# Fitting a nanobody to a helix and a strand edge on excinuclease ABC subunit C

An exposed strand edge offers backbone hydrogen bonds, but only to a partner that lines up closely with it. At this site, the edge lay beside a helix, and acidic side chains were mixed in with hydrophobic ones. A binder had to cover the greasy surface without stranding those charges. The target was excinuclease ABC subunit C from Cytophagales, possibly just one domain of it, and the binder was a 121-residue nanobody.

Target sequence: MDTFTVYILYSPTIDKFYIGYTSNIEQRLHFHNDSDKNKIWTKRGQPWEVFFTIQGLHKSQALKIEKYIKRMKSKKHIQELPNNPKSVEELKVKFR

Starting nanobody: EVQLVESGGGLVQPGGSLRLSCAASGSISRIYPKAWYRQAPGKGRELVAGIDSRGTTNYADSVKGRFTISRDNAKNTLYLQMNSLRPEDTAVYYCAFLIERRDTGQLVTYWGQGTLVTVSS

Modelled complex:
Amino acid sequence: MDTFTVYILYSPTIDKFYIGYTSNIEQRLHFHNDSDKNKIWTKRGQPWEVFFTIQGLHKSQALKIEKYIKRMKSKKHIQELPNNPKSVEELKVKFR
Amino acid sequence: EVQLVESGGGLVQPGGSLRLSCAASGSISRIYPKAWYRQAPGKGRELVAGIDSRGTTNYADSVKGRFTISRDNAKNTLYLQMNSLRPEDTAVYYCAFLIERRDTGQLVTYWGQGTLVTVSS
């Protein structure tokens, strides 16, 4: 059974974050950084690096957490996620 | 803590060869895809070659047939064999690994500090 990951990418090129979810982080990162196949706005930000992940999620849980983080619209809050593991666990519980 | 250290850069004449190495050390649970990027003066950082956790490789068109990416998983080391070097290959070369940290379980991209390759007659 595949588990889902909420991932946050950072682009040093355009100084932006991208939030998504996936069951296969390797394939998804490859897509965002593929200069030929990527036709969405993230092409402009290549290369993308993985900044933060929340792993071991059910699909619906990942969707809800992704949506919640996107609604923050706060670069500062995203940047602080690695320093706030308790907040991450609260999100997992909240959206279980 | 995780560190990536590149080595093997230098000055070489056109048509020459160099072999780059990148070793990862620290609190590592698992290493996913690994790649070499390069950045020429005044330009953005671009993908040169990658290898995923299954061993599947990919190359930028500009280096196909000349560069070979390989790895030694036992040593957490990535290699780039660069043959038939051209002046346009001059750049700082960076390795990048997607690493699962043992201490946090987080997946994070780590970069080396870079190694300069200069191809000049």
């Amino acid at each position: 059974m595949d588990t889902f990951t909420v991932y946050i990418l950072y682009s040093p090129t355009i100084d932006k974050f991208y939030i998504g979810y996936t069951s296969n982080i390797e394939q998804r990162l490859h897509f965002h950084n593929d200069s030929d196949k990527n036709k969405i706005w993230t092409k402009r930000g290549q290369p993308w690096e993985v900044f933060f992940t929340i792993q071991g999620l059910h699909k619906s849980q990942a969707l809800k957490i992704e949506k919640y983080i996107k609604r923050m619209k706060s670069k500062k809050h995203i940047q602080e996620l690695p320093n706030n593991p308790k907040s991450v666990e609260e999100l997992k519980v909240k959206f279980r | 803590e995780v560190q990536l250290v590149e080595s093997g850069g230098g000055l070489v004449q056109p048509g020459g060869s160099l072999r780059l190495s990148c070793a990862a050390s620290g609190s590592i649970s698992r290493i996913y895809p690994k790649a070499w990027y390069r950045q020429a003066p005044g330009k953005g950082r671009e993908l040169v070659a990658g290898i995923d956790s299954r061993g599947t490789t990919n190359y930028a068109d500009s280096v196909k047939g000349r560069f070979t990416i390989s790895r030694d998983n036992a040593k957490n080391t990535l290699y780039l064999q660069m043959n038939s070097l051209r002046p346009e290959d001059t750049a700082v070369y960076y390795c990048a690994f997607l690493i699962e940290r043992r201490d946090t379980g987080q997946l994070v991209t780590y970069w080396g500090q870079g190694t300069l390759v200069t191809v000049s007659s």

All structures and binding outcomes here were computational estimates, and none was measured. Residues are numbered sequentially along each chain, without an antibody numbering scheme. Every mutation was in the nanobody, and each round was compared with the parent sequence, meaning the best design up to then.

## Helix residues E26 and H30, and the neighboring strand

Round 1 tried S53->D/G105->M, which came out behind in the prediction. In CDR2, S53 had hydrogen-bonded to target E26 through both backbone and side chain, while the backbone of CDR3's G105 bonded to target Q55. The variant had no reliable pose. Aspartate may have repelled E26, or methionine may have restricted the loop.

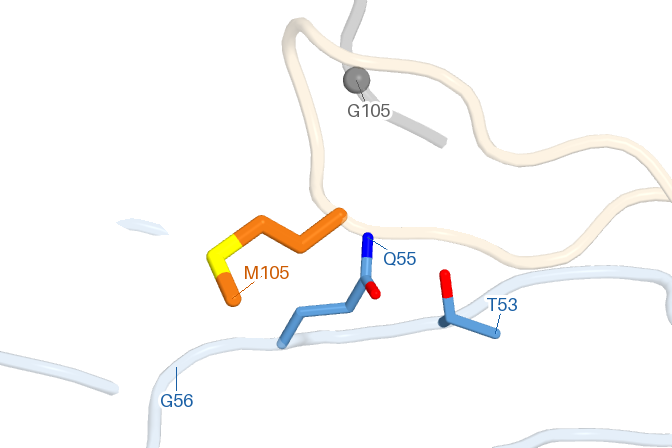
G105->M overlaid on the parent pose near target T53, Q55 and G56, with the old side chain gray, the new one orange and target residues blue. These views use one predicted model apiece and draw its polar contacts as dashes; the description keeps to bonds found in a majority of the models.

In round 2, the predicted effect of Y32->R/Q106->K was negative. CDR1's Y32 had rested against target E26, and Q106 had lain on target F52 while hydrogen-bonding to T53. Arginine might seem a natural partner for glutamate, but the pair gave no trustworthy placement, and either change could have been responsible.

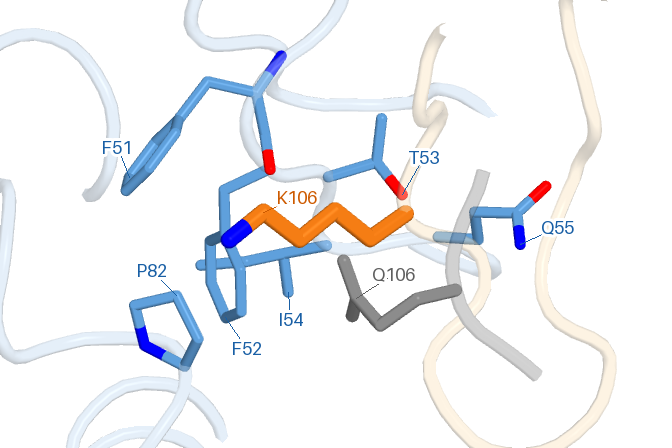
Q106->K overlaid on the parent pose beside target F52, T53 and Q55.

Y32->T/S53->R, in round 3, came out far behind in the prediction. Both positions had contacted target E26, and the complex became uncertain without them. A positive charge probably could not make up for losing both the ring and the small hydrogen-bond donor.

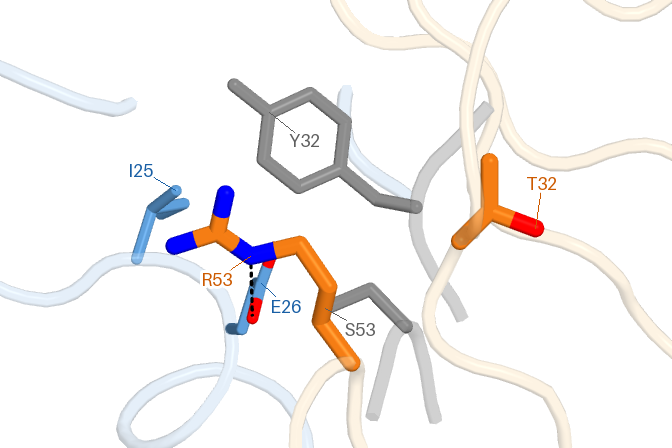
Y32->T/S53->R beside target I25 and E26.

Round 4 made the single mutation N58->D, with a strongly negative predicted effect. N58, in CDR2, had only grazed target H30, so its contacts did not explain the loss of a dependable pose. One possibility was repulsion between the new carboxylate and nearby target D34.

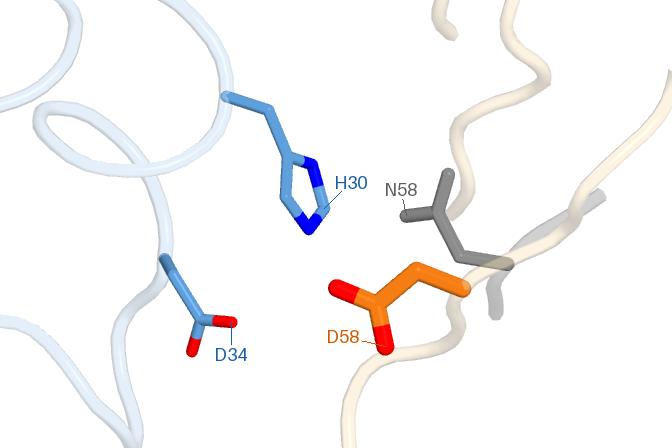
N58->D with target H30 and D34.

## CDR1 and the strand from E49 to Q55

Round 5's P33->A/T109->W fell far behind in the prediction. P33 had leaned on target E26. T109 had sat against target E49, paired backbone to backbone with V50, and used its hydroxyl for another bond to the V50 backbone. Tryptophan lacks that hydroxyl and needs much more room, which may explain the unresolved pose, although alanine could have contributed.

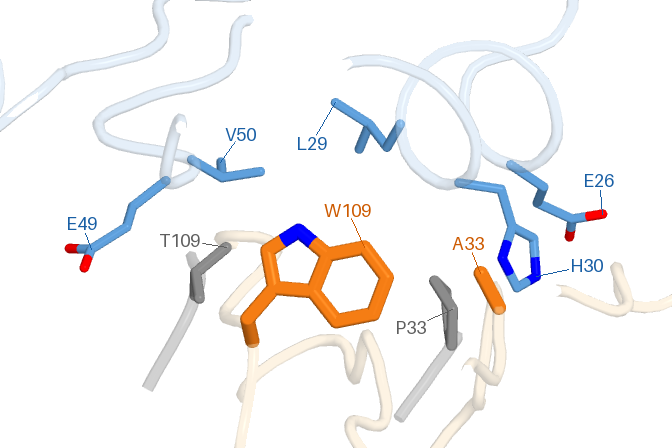
P33->A/T109->W among target E26, L29, H30, E49 and V50.

For L107->F, in round 6, the predicted effect was negative. L107 had contacted target T53 and Q55, with its backbone hydrogen-bonded to T53. Phenylalanine kept the position hydrophobic but gave no convincing complex, suggesting that a rigid ring fitted poorly there.

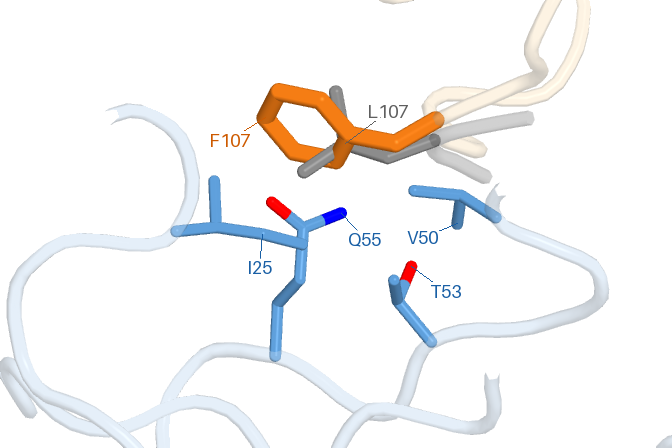
L107->F near target I25, V50, T53 and Q55.

Round 7 paired Y32->S/Q106->D and came out far behind in the prediction. It replaced the ring against target E26 and the amide bonded to target T53, and no clear pose remained. Lost packing and extra negative charge near an acidic surface were both plausible causes.

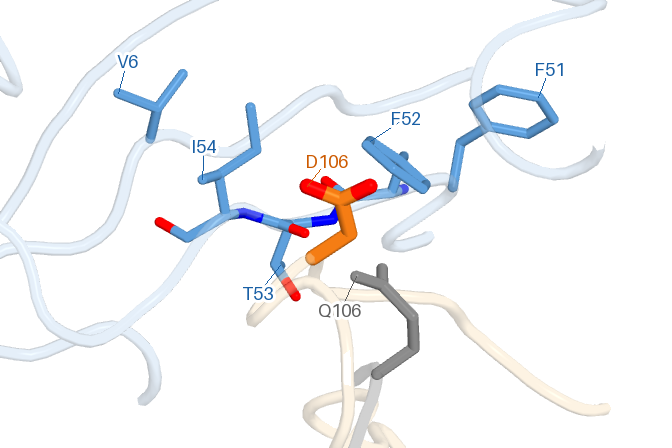
Q106->D overlaid on the parent pose near target F51, F52 and T53.

The predicted effect of P33->D alone, in round 8, was strongly negative. A nonpolar ring touching target E26 became a carboxylate, and the nanobody could no longer be placed reliably. Like-charge repulsion was the simplest inference.

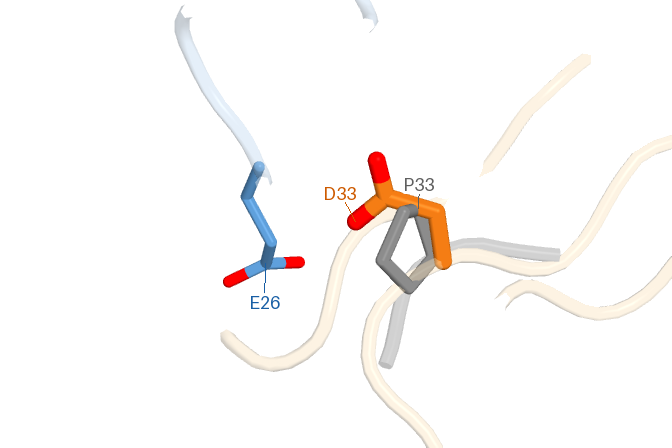
P33->D overlaid on the parent pose next to target E26.

With Y32->K/Q106->R, round 9 landed far behind in the prediction. As in round 2, long cations replaced the contacts with target E26, F52 and T53, leaving the pose in doubt. Adding positive charge was evidently not enough to suit this acidic site.

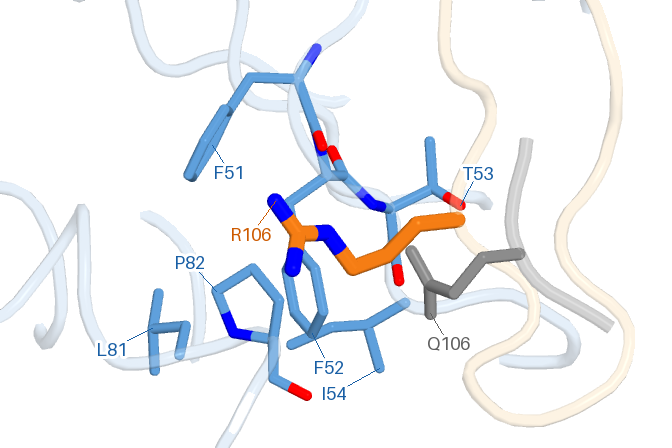
Q106->R overlaid on the parent pose near target F52, T53 and P82.

Round 10 introduced L107->H/T109->K, and the predicted effect was strongly negative. Both original residues had hydrogen-bonded to the target strand, at T53 and V50 respectively, and the variant had no credible pose. Histidine put a polar ring in leucine's place, while lysine could hardly reproduce threonine's short reach to the backbone.

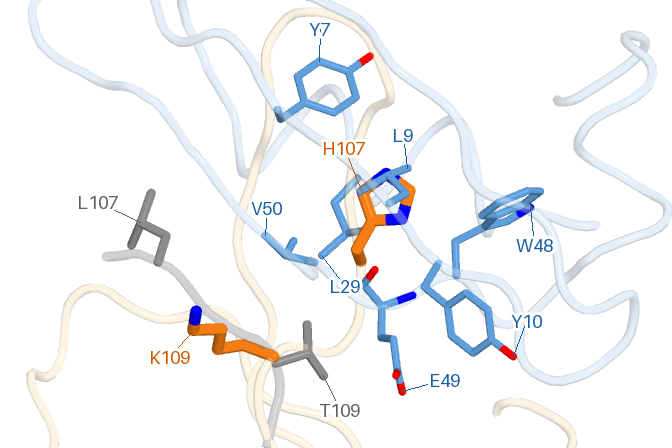
L107->H/T109->K overlaid on the parent pose near target L29, W48, E49 and V50.

Round 11 tested Q106->N/V108->G, which came out ahead in the prediction and became the parent sequence. Q106's contacts with target F52 and T53 disappeared, and N106 made no consistent replacement. V108 had brushed target V50 and F51, whereas G108 brushed only V50. The bond from G105 to target Q55 and the packing of L107 on Q55 were also lost. These contacts did not explain the gain. Glycine may have let CDR3 relax, but neither mutation was tested alone.

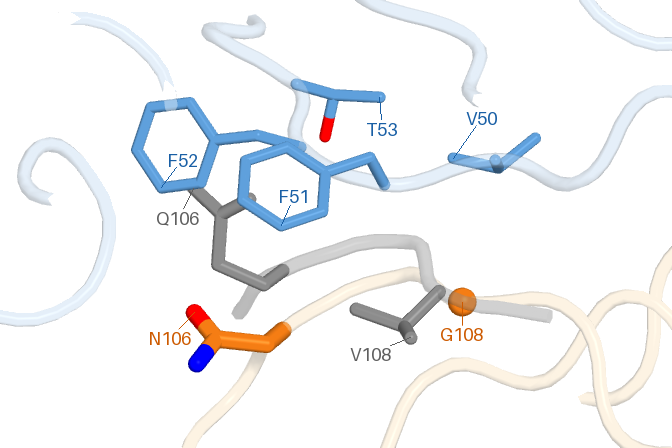
Q106->N/V108->G along target V50, F51, F52 and T53.

## The surface around I25, L29 and V50, and its polar rim

In round 12, P33->V/L107->M had a positive predicted effect, and both mutations were carried forward. V33 kept proline's contact with target E26. L107 had by then only skimmed target V50, T53 and Q55, but M107 settled against I25 and T53. A flexible, unbranched chain may have reached hydrophobic surface that leucine and the rings could not, though valine might share the credit.

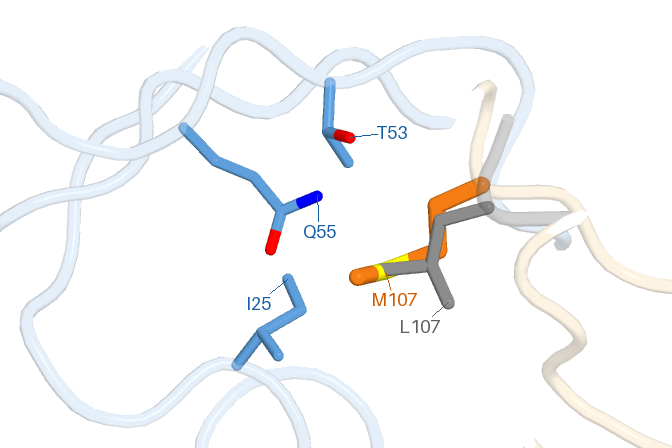
L107->M with target I25, T53 and Q55.

Round 13's D52->T/T109->D came out far behind in the prediction. D52 had pressed against target E26 despite their like charges, so neutralizing it looked sensible. However, aspartate at 109 removed the hydroxyl bonded to target V50 and added a carboxylate beside E49. That may have masked any benefit, and no reliable pose emerged.

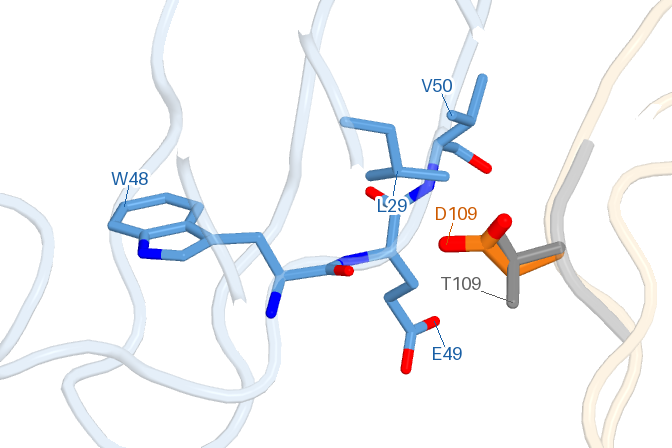
T109->D overlaid on the parent pose near target W48, E49 and V50.

A strongly negative predicted effect followed S53->R/E100->D in round 14. E100 had made only glancing contact with target Q55, whereas S53 had bonded twice to target E26. The pose was again uncertain, and as in round 3, arginine's bulk was a likely suspect.

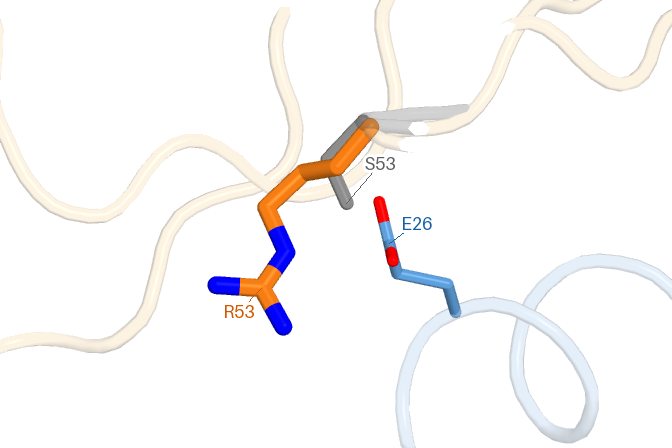
S53->R overlaid on the parent pose beside target E26.

N58->L/T109->F put round 15 far behind in the prediction. In this parent sequence, N58 lay against target H30 and hydrogen-bonded to it, and T109 still held target V50. Neither hydrophobic replacement could form those side-chain bonds, which probably contributed to the lack of a settled complex.

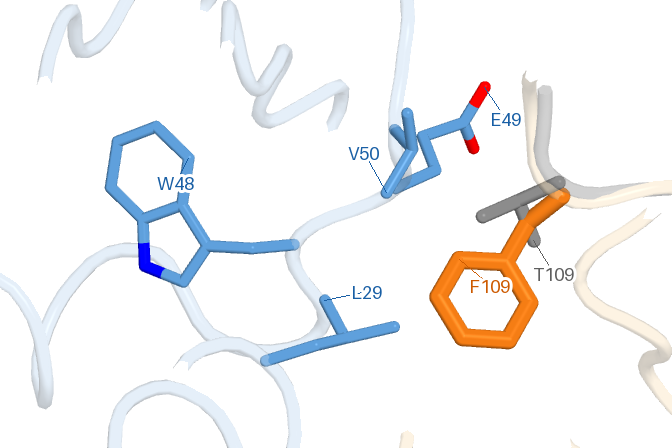
T109->F overlaid on the parent pose near target L29, E49 and V50.

Round 16 combined S53->N/L98->F, with a strongly negative predicted effect. S53 had bonded to target E26, and CDR3's L98 had rested on target V50. Both replacements kept the general chemistry but added bulk, so crowding at either position could explain the unreliable pose.

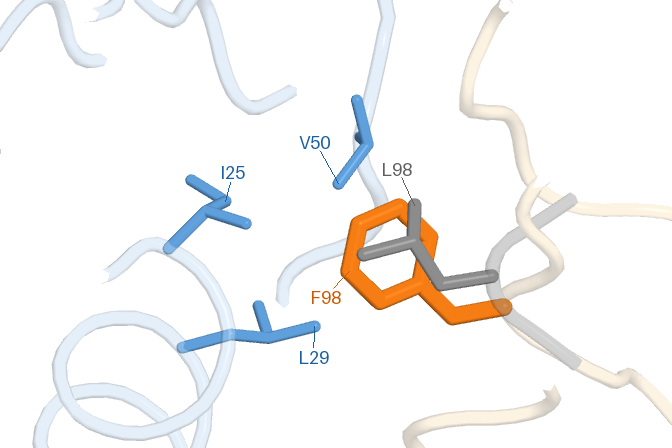
L98->F near target I25, L29 and V50.

Round 17 made L98->I alone, which came out ahead in the prediction and joined the parent sequence. Leucine had packed against target V50, and isoleucine reached both V50 and L29. Moving the branch point without adding volume apparently let one side chain bridge the target's strand and helix.

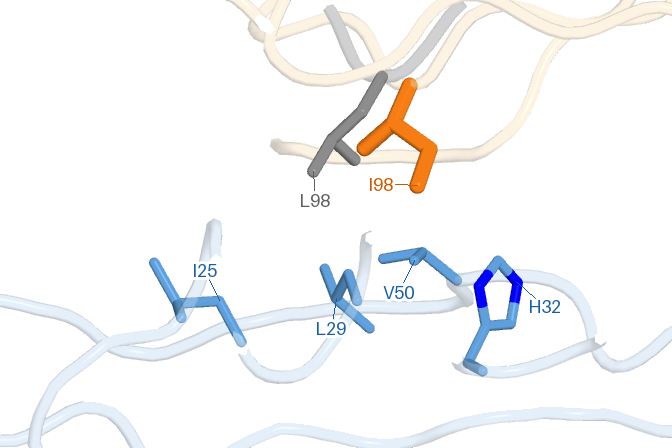
L98->I among target I25, L29, H32 and V50.

## CDR1 and CDR2 along the helix

For K34->M/R54->D, in round 18, the predicted effect was strongly negative. K34 had made no lasting target contact, and R54 had only brushed target E26. Neither replacement held a contact, and the nanobody moved to a different pose. Losing two positive charges and gaining a negative one may have disfavored the approach to the acidic helix.

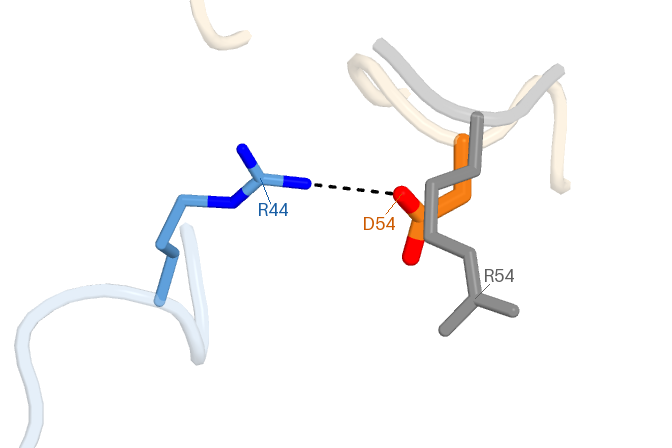
R54->D near target R44, with the parent nanobody overlaid on the new pose.

Round 19, V33->T/K34->M, came out about level in the prediction, so the parent sequence stayed. V33, which by then rested on target L29, gave way to a threonine that lightly touched E26 and H30. Position 34 again made no stable contact. Its tolerance of methionine here pointed toward R54->D as the problem in round 18, without proving it.

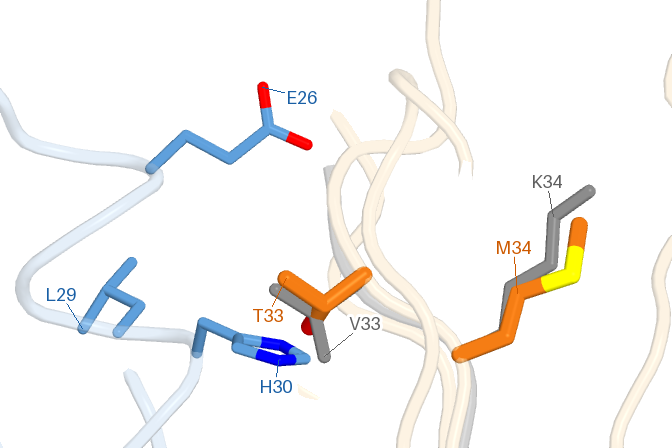
V33->T/K34->M near target E26, L29 and H30.

## The whole interface

The best design came from round 17 and carried P33->V/L98->I/Q106->N/L107->M/V108->G. It came out far ahead of the start in the prediction, with a confidently modelled interface.

Final nanobody: EVQLVESGGGLVQPGGSLRLSCAASGSISRIYVKAWYRQAPGKGRELVAGIDSRGTTNYADSVKGRFTISRDNAKNTLYLQMNSLRPEDTAVYYCAFIIERRDTGNMGTYWGQGTLVTVSS

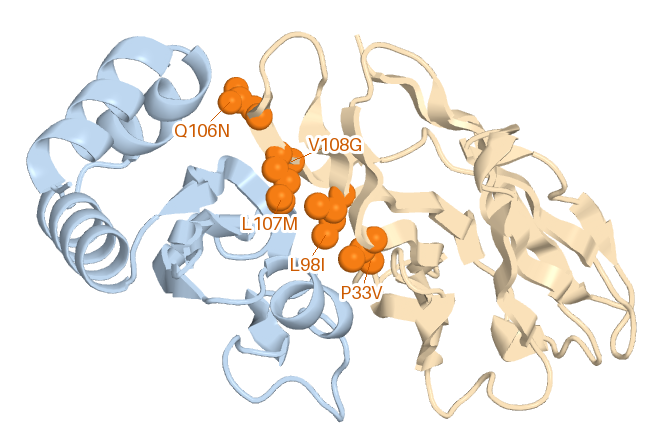
The final complex, with the target pale blue, the nanobody pale orange and side chains that differ from the start as orange spheres.

On the hydrophobic surface, the predictions favored aliphatic side chains of the right shape. I98 bridged target L29 and V50, M107 covered target I25, V50 and T53, and V33 touched target L29. Along the strand, they favored threonine at 109, bonded to the target V50 backbone. The retained N106/G108 pair completed this stretch, with N106 resting on target F52 in the final model.

Around target E26, the favored arrangement kept the small hydroxyl of S53, the ring of Y32 and a salt bridge from R30. The neutral amide of N58 lay against target F31 and bonded to D34. The framework also contributed, though it was never varied: Y37 and L47 met target N33, R45 and W111 met target P47, and W111 bonded to target E49.

The predictions argued against new carboxylates at 33 and 58 and against phenylalanine at 107. Every variant that replaced Y32, S53 or T109, added a ring at 98 or put a charge at 106 also fell behind, although each carried a second mutation. Overall, they favored preserving the short hydrogen bonds and refining the nonpolar fit over adding bulk or charge.